The target was the thiamine biosynthesis protein ThiS, from Pseudomonadota: MSDFITITLNGEHFSTAAQTTLSSLVEQLGMAQGRIAIERNREIVPRSEHAATALENGDVIEIVHAIGGG

The starting binder was a nanobody, numbered here sequentially rather than by an antibody scheme: QVQLVESGGGLVQAGGSLRLSCAASGYISDFVQLGWYRQAPGKERELVAGIYIRDDKTYYADSVKGRFTISRDNAKNTVYLQMNSLKPEDTAVYYCAAERFSGPLSTYWGQGTQVTVSS

In silico complex, binder last:
Amino acid sequence: MSDFITITLNGEHFSTAAQTTLSSLVEQLGMAQGRIAIERNREIVPRSEHAATALENGDVIEIVHAIGGG
Amino acid sequence: QVQLVESGGGLVQAGGSLRLSCAASGYISDFVQLGWYRQAPGKERELVAGIYIRDDKTYYADSVKGRFTISRDNAKNTVYLQMNSLKPEDTAVYYCAAERFSGPLSTYWGQGTQVTVSS
Repeated sequence: MSDFITITLNGEHFSTAAQTTLSSLVEQLGMAQGRIAIERNREIVPRSEHAATALENGDVIEIVHAIGGG
Repeated sequence: QVQLVESGGGLVQAGGSLRLSCAASGYISDFVQLGWYRQAPGKERELVAGIYIRDDKTYYADSVKGRFTISRDNAKNTVYLQMNSLKPEDTAVYYCAAERFSGPLSTYWGQGTQVTVSS
């Protein structure tokens, strides 16, 4: 089993440790304190599920900041 | 602008060791991760090792696990690759990479340093 996975993050390849969760990815990206929306494989993942959602090799992740006063 | 400068490559016999260094200009505290990649002639560039800036968690390609160690010195803005038990198949140009996430993901690459392992 590989020690890393490769995902597509906002359109670019991104390698990261195997078993990385969405919450740990957000933390590593420095976005844990911001208002964000995450899609995993074109499906929105609610913030309450980030800690339980482990990434898999080949996942397509889109992370965006909340728009405006949001 | 971020610049990365690799050093420490060279010719070494199989079973030997080398330590690569990568000095980064500017503030590396706003990077997500730093990593080492390598490219042998006729092959695609491949990940060797990565390290997260925020917590120093590391990860490795299976082919180098147990032999190579990535580390960094935050005070010097430098990342290292300690390469032990070198094999001829480790021969490649080794590249330092740094990734910044500001919405778009940006990857910055060094110029590379040659590592040649003779049998």

The site on ThiS centred on a strand running from Glu12 to Ala17. Nearby lay Asp3 and Phe4, close to the N-terminus, and a helix carrying Glu27, Gln28 and Leu29. The target's Leu9, Leu29 and Met31 formed a hydrophobic patch, with Asn10 at its edge. The nanobody met this surface with all three of its CDR loops and a little of its framework.

Every structure and outcome here came from a model's prediction, not from an experiment. Each variant was made from the best design so far, called the reference, and compared with it.

## Variant 1: positions 33 and 101

Mutating Gln33 to His and Phe101 to Tyr made the nanobody far less likely to bind, by the model. In the reference, Gln33 of CDR1 lay against the target's Phe14 and hydrogen-bonded to the backbone of Ser15. Phe101 of CDR3 rested on the target's Leu9, Asn10, Leu29 and Met31. The variant could not be placed reliably, so there were no new contacts to inspect. Histidine may have missed the backbone bond, or the tyrosine hydroxyl may have sat badly among hydrophobic groups.

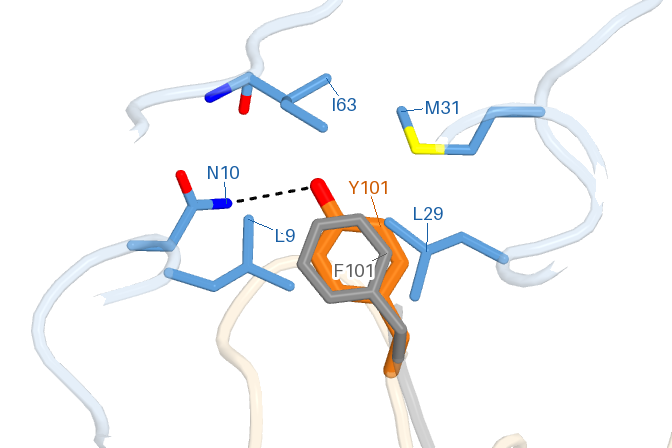
Phe101 to Tyr beside Leu9, Asn10, Leu29, Met31 and Ile63, with the old side chain gray, the new one orange and target residues blue. Only one of the repeated predictions is pictured each time, with dashes for its possible hydrogen bonds; only those that persist from model to model count as bonds in the text.

## Variant 2: positions 59 and 101

With Tyr59 to Asn and Phe101 to Met, predicted binding became much less likely. Tyr59 of CDR2 had spread across the target's Asp3, Phe4, Ser15, Thr16 and Ala17, hydrogen-bonding to the Ser15 backbone. Asparagine is too short to cover as much, and methionine, though hydrophobic, lacks a flat, rigid ring. The model found no dependable arrangement, and either mutation could have been responsible.

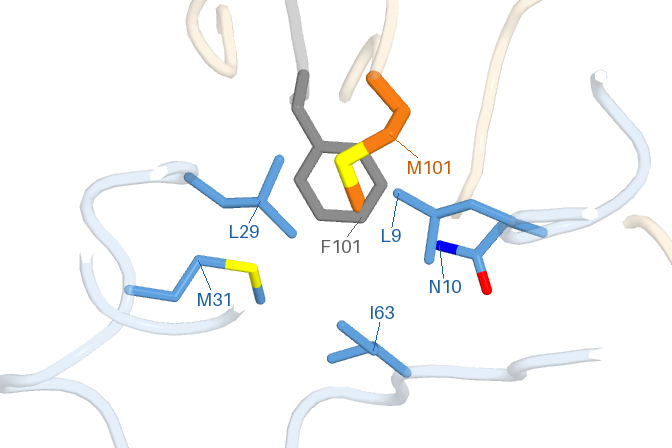
Phe101 to Met, with the target's Leu9, Asn10, Leu29, Met31 and Ile63.

## Variant 3: positions 101 and 105

The model judged Phe101 to Arg with Leu105 to Phe far less likely to bind. Leu105, in CDR3, had touched the target's Glu12 and Phe14, and its replacement was bulkier. Arginine, meanwhile, brought a charge to the position facing the hydrophobic patch. Crowding and the cost of burying that charge were both plausible causes, but the complex was too uncertain to show either.

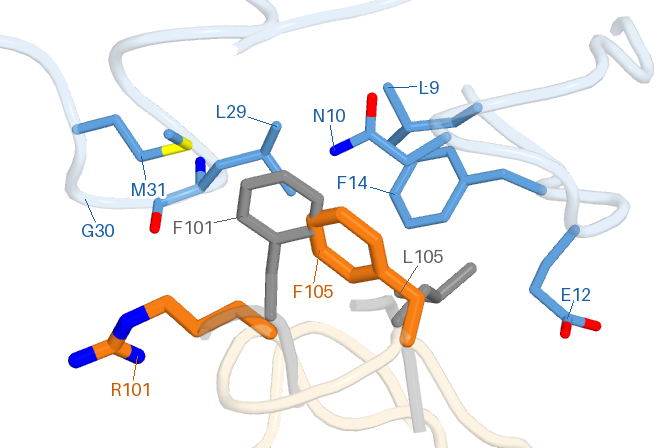
Leu105 to Phe and Phe101 to Arg, near the target's Leu9, Glu12, Phe14, Leu29 and Met31.

## Variant 4: positions 54 and 55

Arg54 to Val and Asp55 to Asn, both in CDR2, left the modelled likelihood of binding about the same. Arg54 had hydrogen-bonded to the target's Glu27 backbone and leaned on Gln28 and Gly30, whereas valine touched only Gln28. Asp55 had bonded to Gln28, but asparagine made no lasting contact.

Elsewhere, the binder's Tyr52 gained a hydrogen bond to Gln28, Leu105 reached the target's Leu9, and Val32 left the target's Phe14. The original polar bonds therefore seemed dispensable, or at least replaceable. The reference was kept.

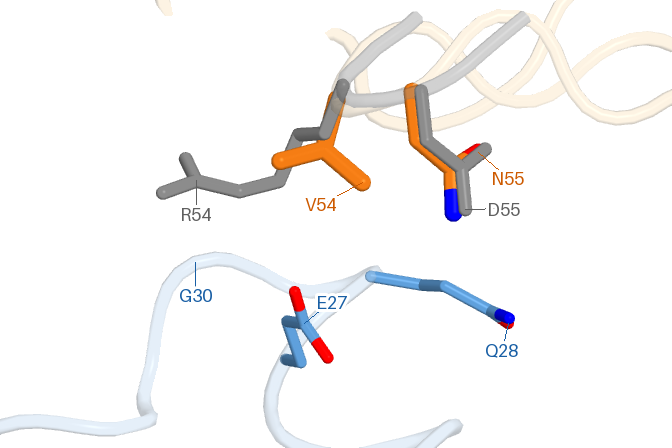
Arg54 to Val and Asp55 to Asn, beside the target's Glu27, Gln28 and Gly30.

## Variant 5: position 59

Tyr59 to Glu, on its own, made binding far less likely in the model. No reliable complex emerged to replace the one in which the ring covered the target's strand and Phe4. Because this mutation came alone, the loss could be assigned to position 59. Glutamate probably offered too little flat surface, and its negative charge may have been repelled by the target's Asp3.

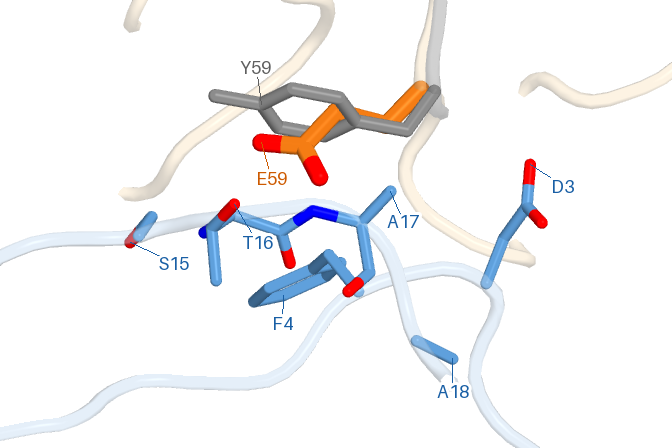
Tyr59 to Glu, laid onto the reference's pose, with the target's Asp3, Phe4 and Ser15 to Ala18.

## Variant 6: positions 52 and 101

Combining Tyr52 to Phe with Phe101 to Lys sharply lowered the predicted chance of binding. Tyr52 of CDR2 had hydrogen-bonded to the target's Thr16 and the Ala17 backbone while resting against Ala17 and Gln28. Phenylalanine lacks the hydroxyl for such bonds, and lysine set a charge opposite the hydrophobic patch. With no trustworthy structure and two changes at once, the result did not show that the hydroxyl was needed.

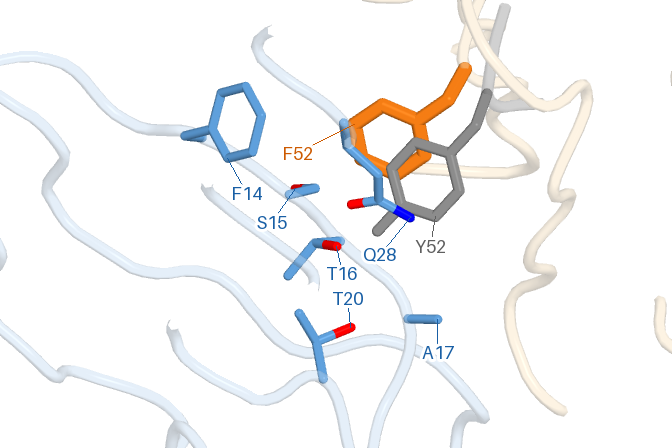
Tyr52 to Phe, with target residues including Thr16, Ala17, Thr20 and Gln28.

## Variant 7: position 34

Leu34 to Tyr produced a nanobody that was more likely to bind, by the model. Neither side chain at this CDR1 position held a steady contact with the target, and the binder's Val32 lost its contact with the target's Phe14. The contacts did not explain the gain, though an indirect effect on the nanobody's own packing was possible. Tyr34 was carried forward in the new reference.

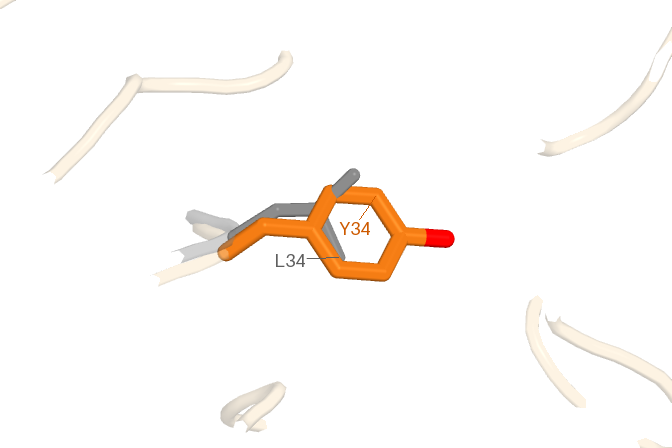
Leu34 to Tyr, with no target residue close enough to be drawn.

## Variant 8: positions 57 and 59

After Lys57 to Asp and Tyr59 to Arg, the model saw binding as much less likely. Lys57 of CDR2 had only grazed the target's Ala17, while Tyr59 had covered a broad stretch from Asp3 and Phe4 across to the strand. The variant settled into no convincing position. Losing the ring may have contributed, but so may the reversal of charge at position 57.

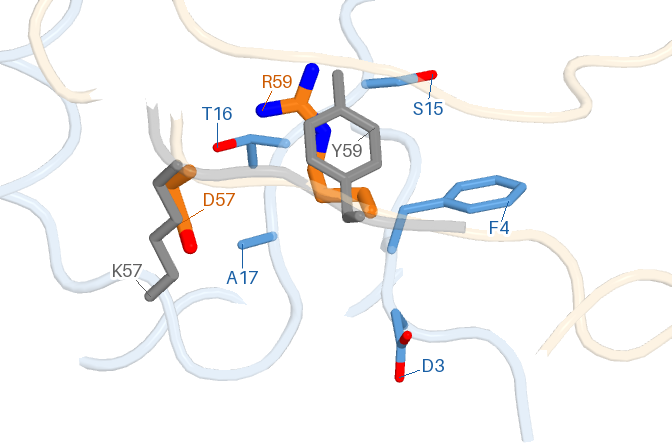
Tyr59 to Arg and Lys57 to Asp, near the target's Asp3, Phe4, Ser15, Thr16 and Ala17.

## Variant 9: positions 52 and 101

A variant carrying Tyr52 to Arg and Phe101 to Pro was far less likely to bind, according to the model. In this reference, Tyr52 bonded to the target's Thr16, Gln28 and Ala17 backbone. The prediction was too uncertain to say whether arginine could do likewise. Proline could hardly have reached across the hydrophobic patch as Phe101 did, and it may also have bent CDR3.

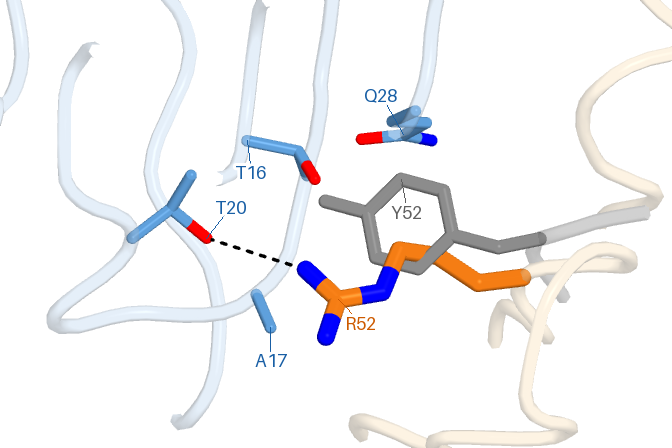
Tyr52 to Arg, with the target's Thr16, Ala17, Thr20 and Gln28.

## Variant 10: positions 52 and 54

Tyr52 to Thr together with Arg54 to Leu raised the modelled likelihood of binding. Thr52 gave up the tyrosine's hydrogen bonds and simply rested on the target's Gln28. Leu54 lay against Glu27, in place of arginine's backbone bond and its contacts with Gln28 and Gly30.

Other binder residues adjusted: Lys57 settled onto the target's Ala17, the Tyr60 backbone bonded to Asp3, and Lys65 lost a salt bridge to Asp3. Smaller side chains facing the helix may have let CDR2 sit more snugly, though neither mutation could be credited alone. Both entered the reference.

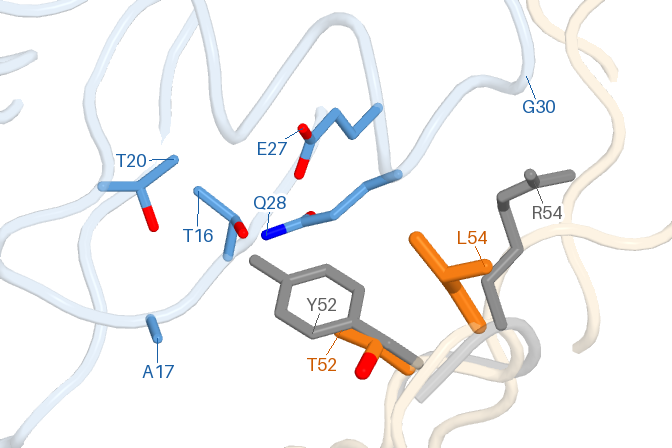
Tyr52 to Thr and Arg54 to Leu, with target residues including Thr16, Ala17, Glu27 and Gln28.

## Variant 11: positions 54 and 103

The model rated Leu54 to Met with Gly103 to Ala as less likely to bind. Methionine only brushed the target's Glu27 and Gln28, where leucine had sat firmly on Glu27. In CDR3, the Gly103 backbone had hydrogen-bonded to the target's Asn10, and alanine kept just a faint contact. Glycine allows backbone angles that other residues resist, so the added methyl may have disturbed the loop. Either loosened contact could have mattered.

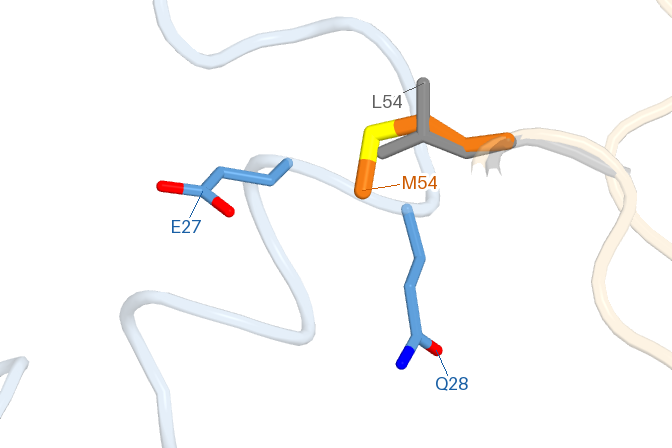
Leu54 to Met, beside the target's Glu27 and Gln28.

## Variant 12: positions 59 and 101

Binding became far less likely, by the model, with Tyr59 to Glu and Phe101 to Leu. The rings that had covered the target's strand and hydrophobic patch were both gone, and no reliable placement remained. Glutamate at 59 had already caused a large drop alone in variant 5, so this pair said little about leucine at 101.

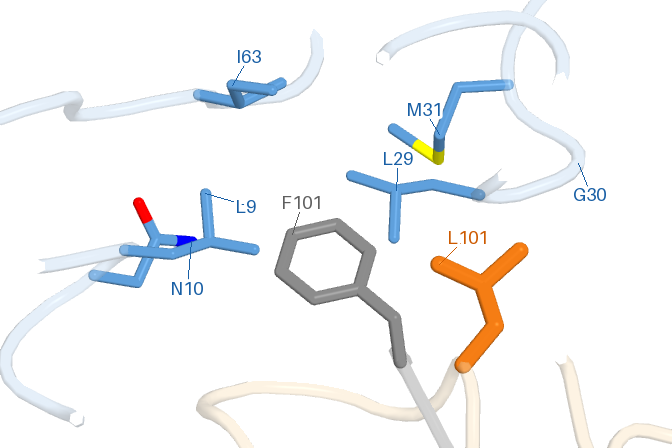
Phe101 to Leu, laid onto the reference's pose, near the target's Leu9, Asn10, Leu29 and Met31.

## Variant 13: positions 33 and 59

Gln33 to Gly and Tyr59 to Asp also cut the predicted chance of binding steeply. Both original side chains had hydrogen-bonded to the target's Ser15 backbone. Glycine had no side chain to offer Ser15 or Phe14, and aspartate, like glutamate, probably brought an unwelcome charge near Asp3. The model could not position this variant with confidence.

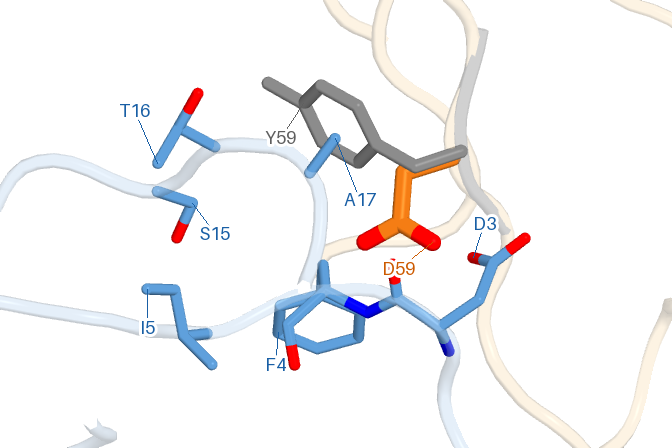
Tyr59 to Asp, laid onto the reference's pose, near the target's Asp3, Phe4, Ser15, Thr16 and Ala17.

## Variant 14: positions 54 and 59

Leu54 to Ile with Tyr59 to Arg left the nanobody less likely to bind in the model. Isoleucine kept the contact with the target's Glu27. Arginine still lay across Asp3, Phe4, Thr16 and Ala17, but lost the bond to the Ser15 backbone. Its long chain and flat tip seemed to imitate a ring in part. The drop was milder than in variant 8, where both the accompanying mutation and the reference differed.

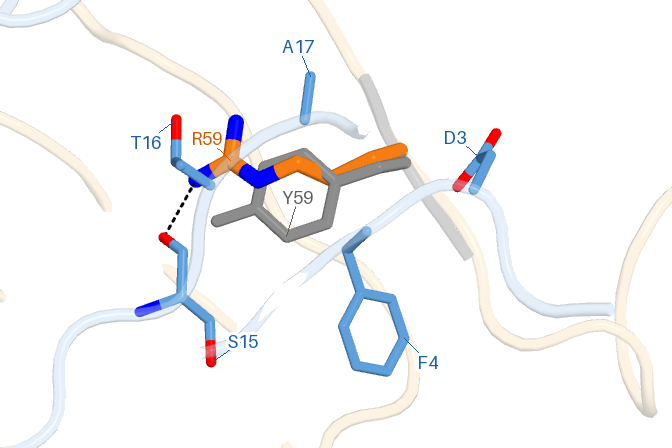
Tyr59 to Arg, with the target's Asp3, Phe4, Ser15, Thr16 and Ala17.

## Variant 15: positions 52 and 59

With Thr52 to Ile and Tyr59 to Phe, the design was more likely to bind, by the model. Isoleucine stayed on the target's Gln28, offering more hydrophobic surface than threonine. Phenylalanine kept the contacts with Asp3, Phe4, Thr16 and Ala17, and lay against Ser15 instead of bonding to it. The binder's Gln33 gained a hydrogen bond to Thr16.

The hydroxyl at 59 was thus dispensable here, suggesting that the ring was what mattered. The gain belonged to the pair, and both mutations were carried forward.

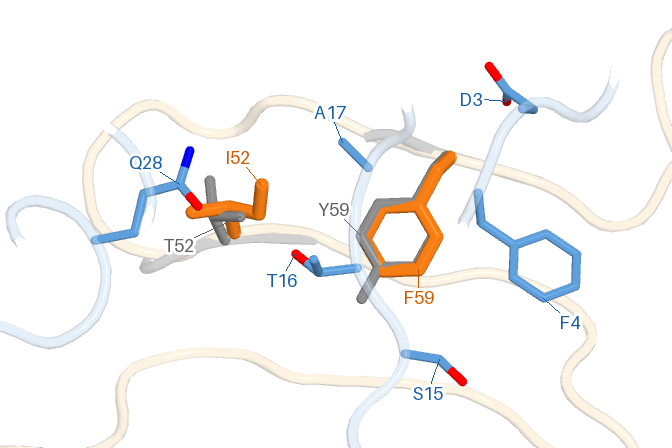
Tyr59 to Phe and Thr52 to Ile, with the target's Asp3, Phe4, Ser15, Thr16, Ala17 and Gln28.

## Variant 16: positions 33 and 101

Gln33 to Ile and Phe101 to Ile made predicted binding far less likely. Ile33 still touched the target's Phe14 but could not hydrogen-bond to Ser15 or Thr16. Ile101 reached Leu9, Leu29 and Met31 but not Asn10, and the binder's Leu54 lost a contact with the target's Gln28. Hydrophobic contact alone was apparently not enough at one or both positions.

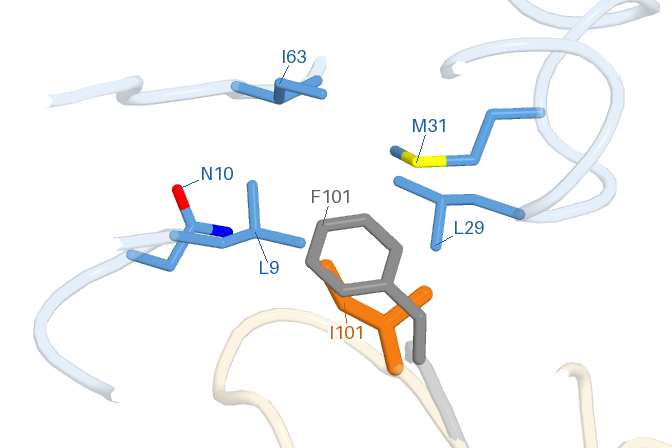
Phe101 to Ile, with the target's Leu9, Asn10, Leu29, Met31 and Ile63.

## The resulting design

Variant 15 was the best overall. It differed from the start by Leu34 to Tyr, Tyr52 to Ile, Arg54 to Leu and Tyr59 to Phe. The model placed it confidently and found it far more likely to bind than the starting nanobody.

Its sequence was: QVQLVESGGGLVQAGGSLRLSCAASGYISDFVQYGWYRQAPGKERELVAGIIILDDKTFYADSVKGRFTISRDNAKNTVYLQMNSLKPEDTAVYYCAAERFSGPLSTYWGQGTQVTVSS

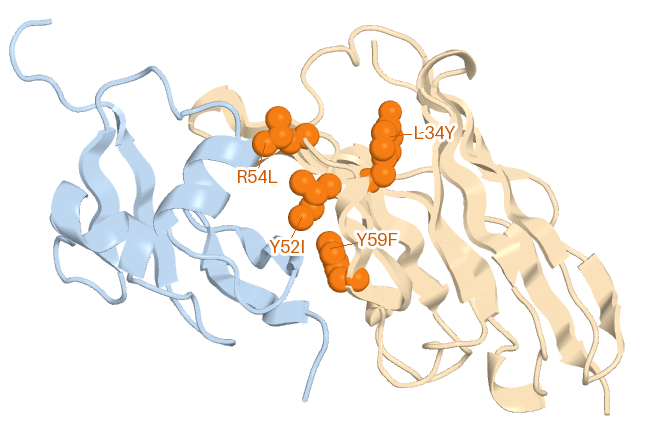
The whole final complex, with the target pale blue, the binder pale orange and the side chains that differ from the start as orange spheres.

## What ThiS wanted from a binder

The predictions favored an aromatic ring at binder position 59, spread over the target's Phe4 and strand, with no need for a hydroxyl. They also favored keeping Phe101 on the hydrophobic patch, Gln33 bonded to Ser15 and Thr16, and Gly103 bonded to Asn10. Those three were only ever mutated alongside another residue, so their individual importance remained an inference.

Facing the target's Glu27 and Gln28, the model preferred the medium-sized hydrophobic side chains of Ile52 and Leu54 to the original hydrogen-bonding pair. Tyr34 helped without any steady contact with the target. The clearest thing to avoid was an acidic residue at 59, near the target's Asp3. Every variant that removed the ring at 59, or replaced Phe101 or Gln33, was predicted to be less likely to bind.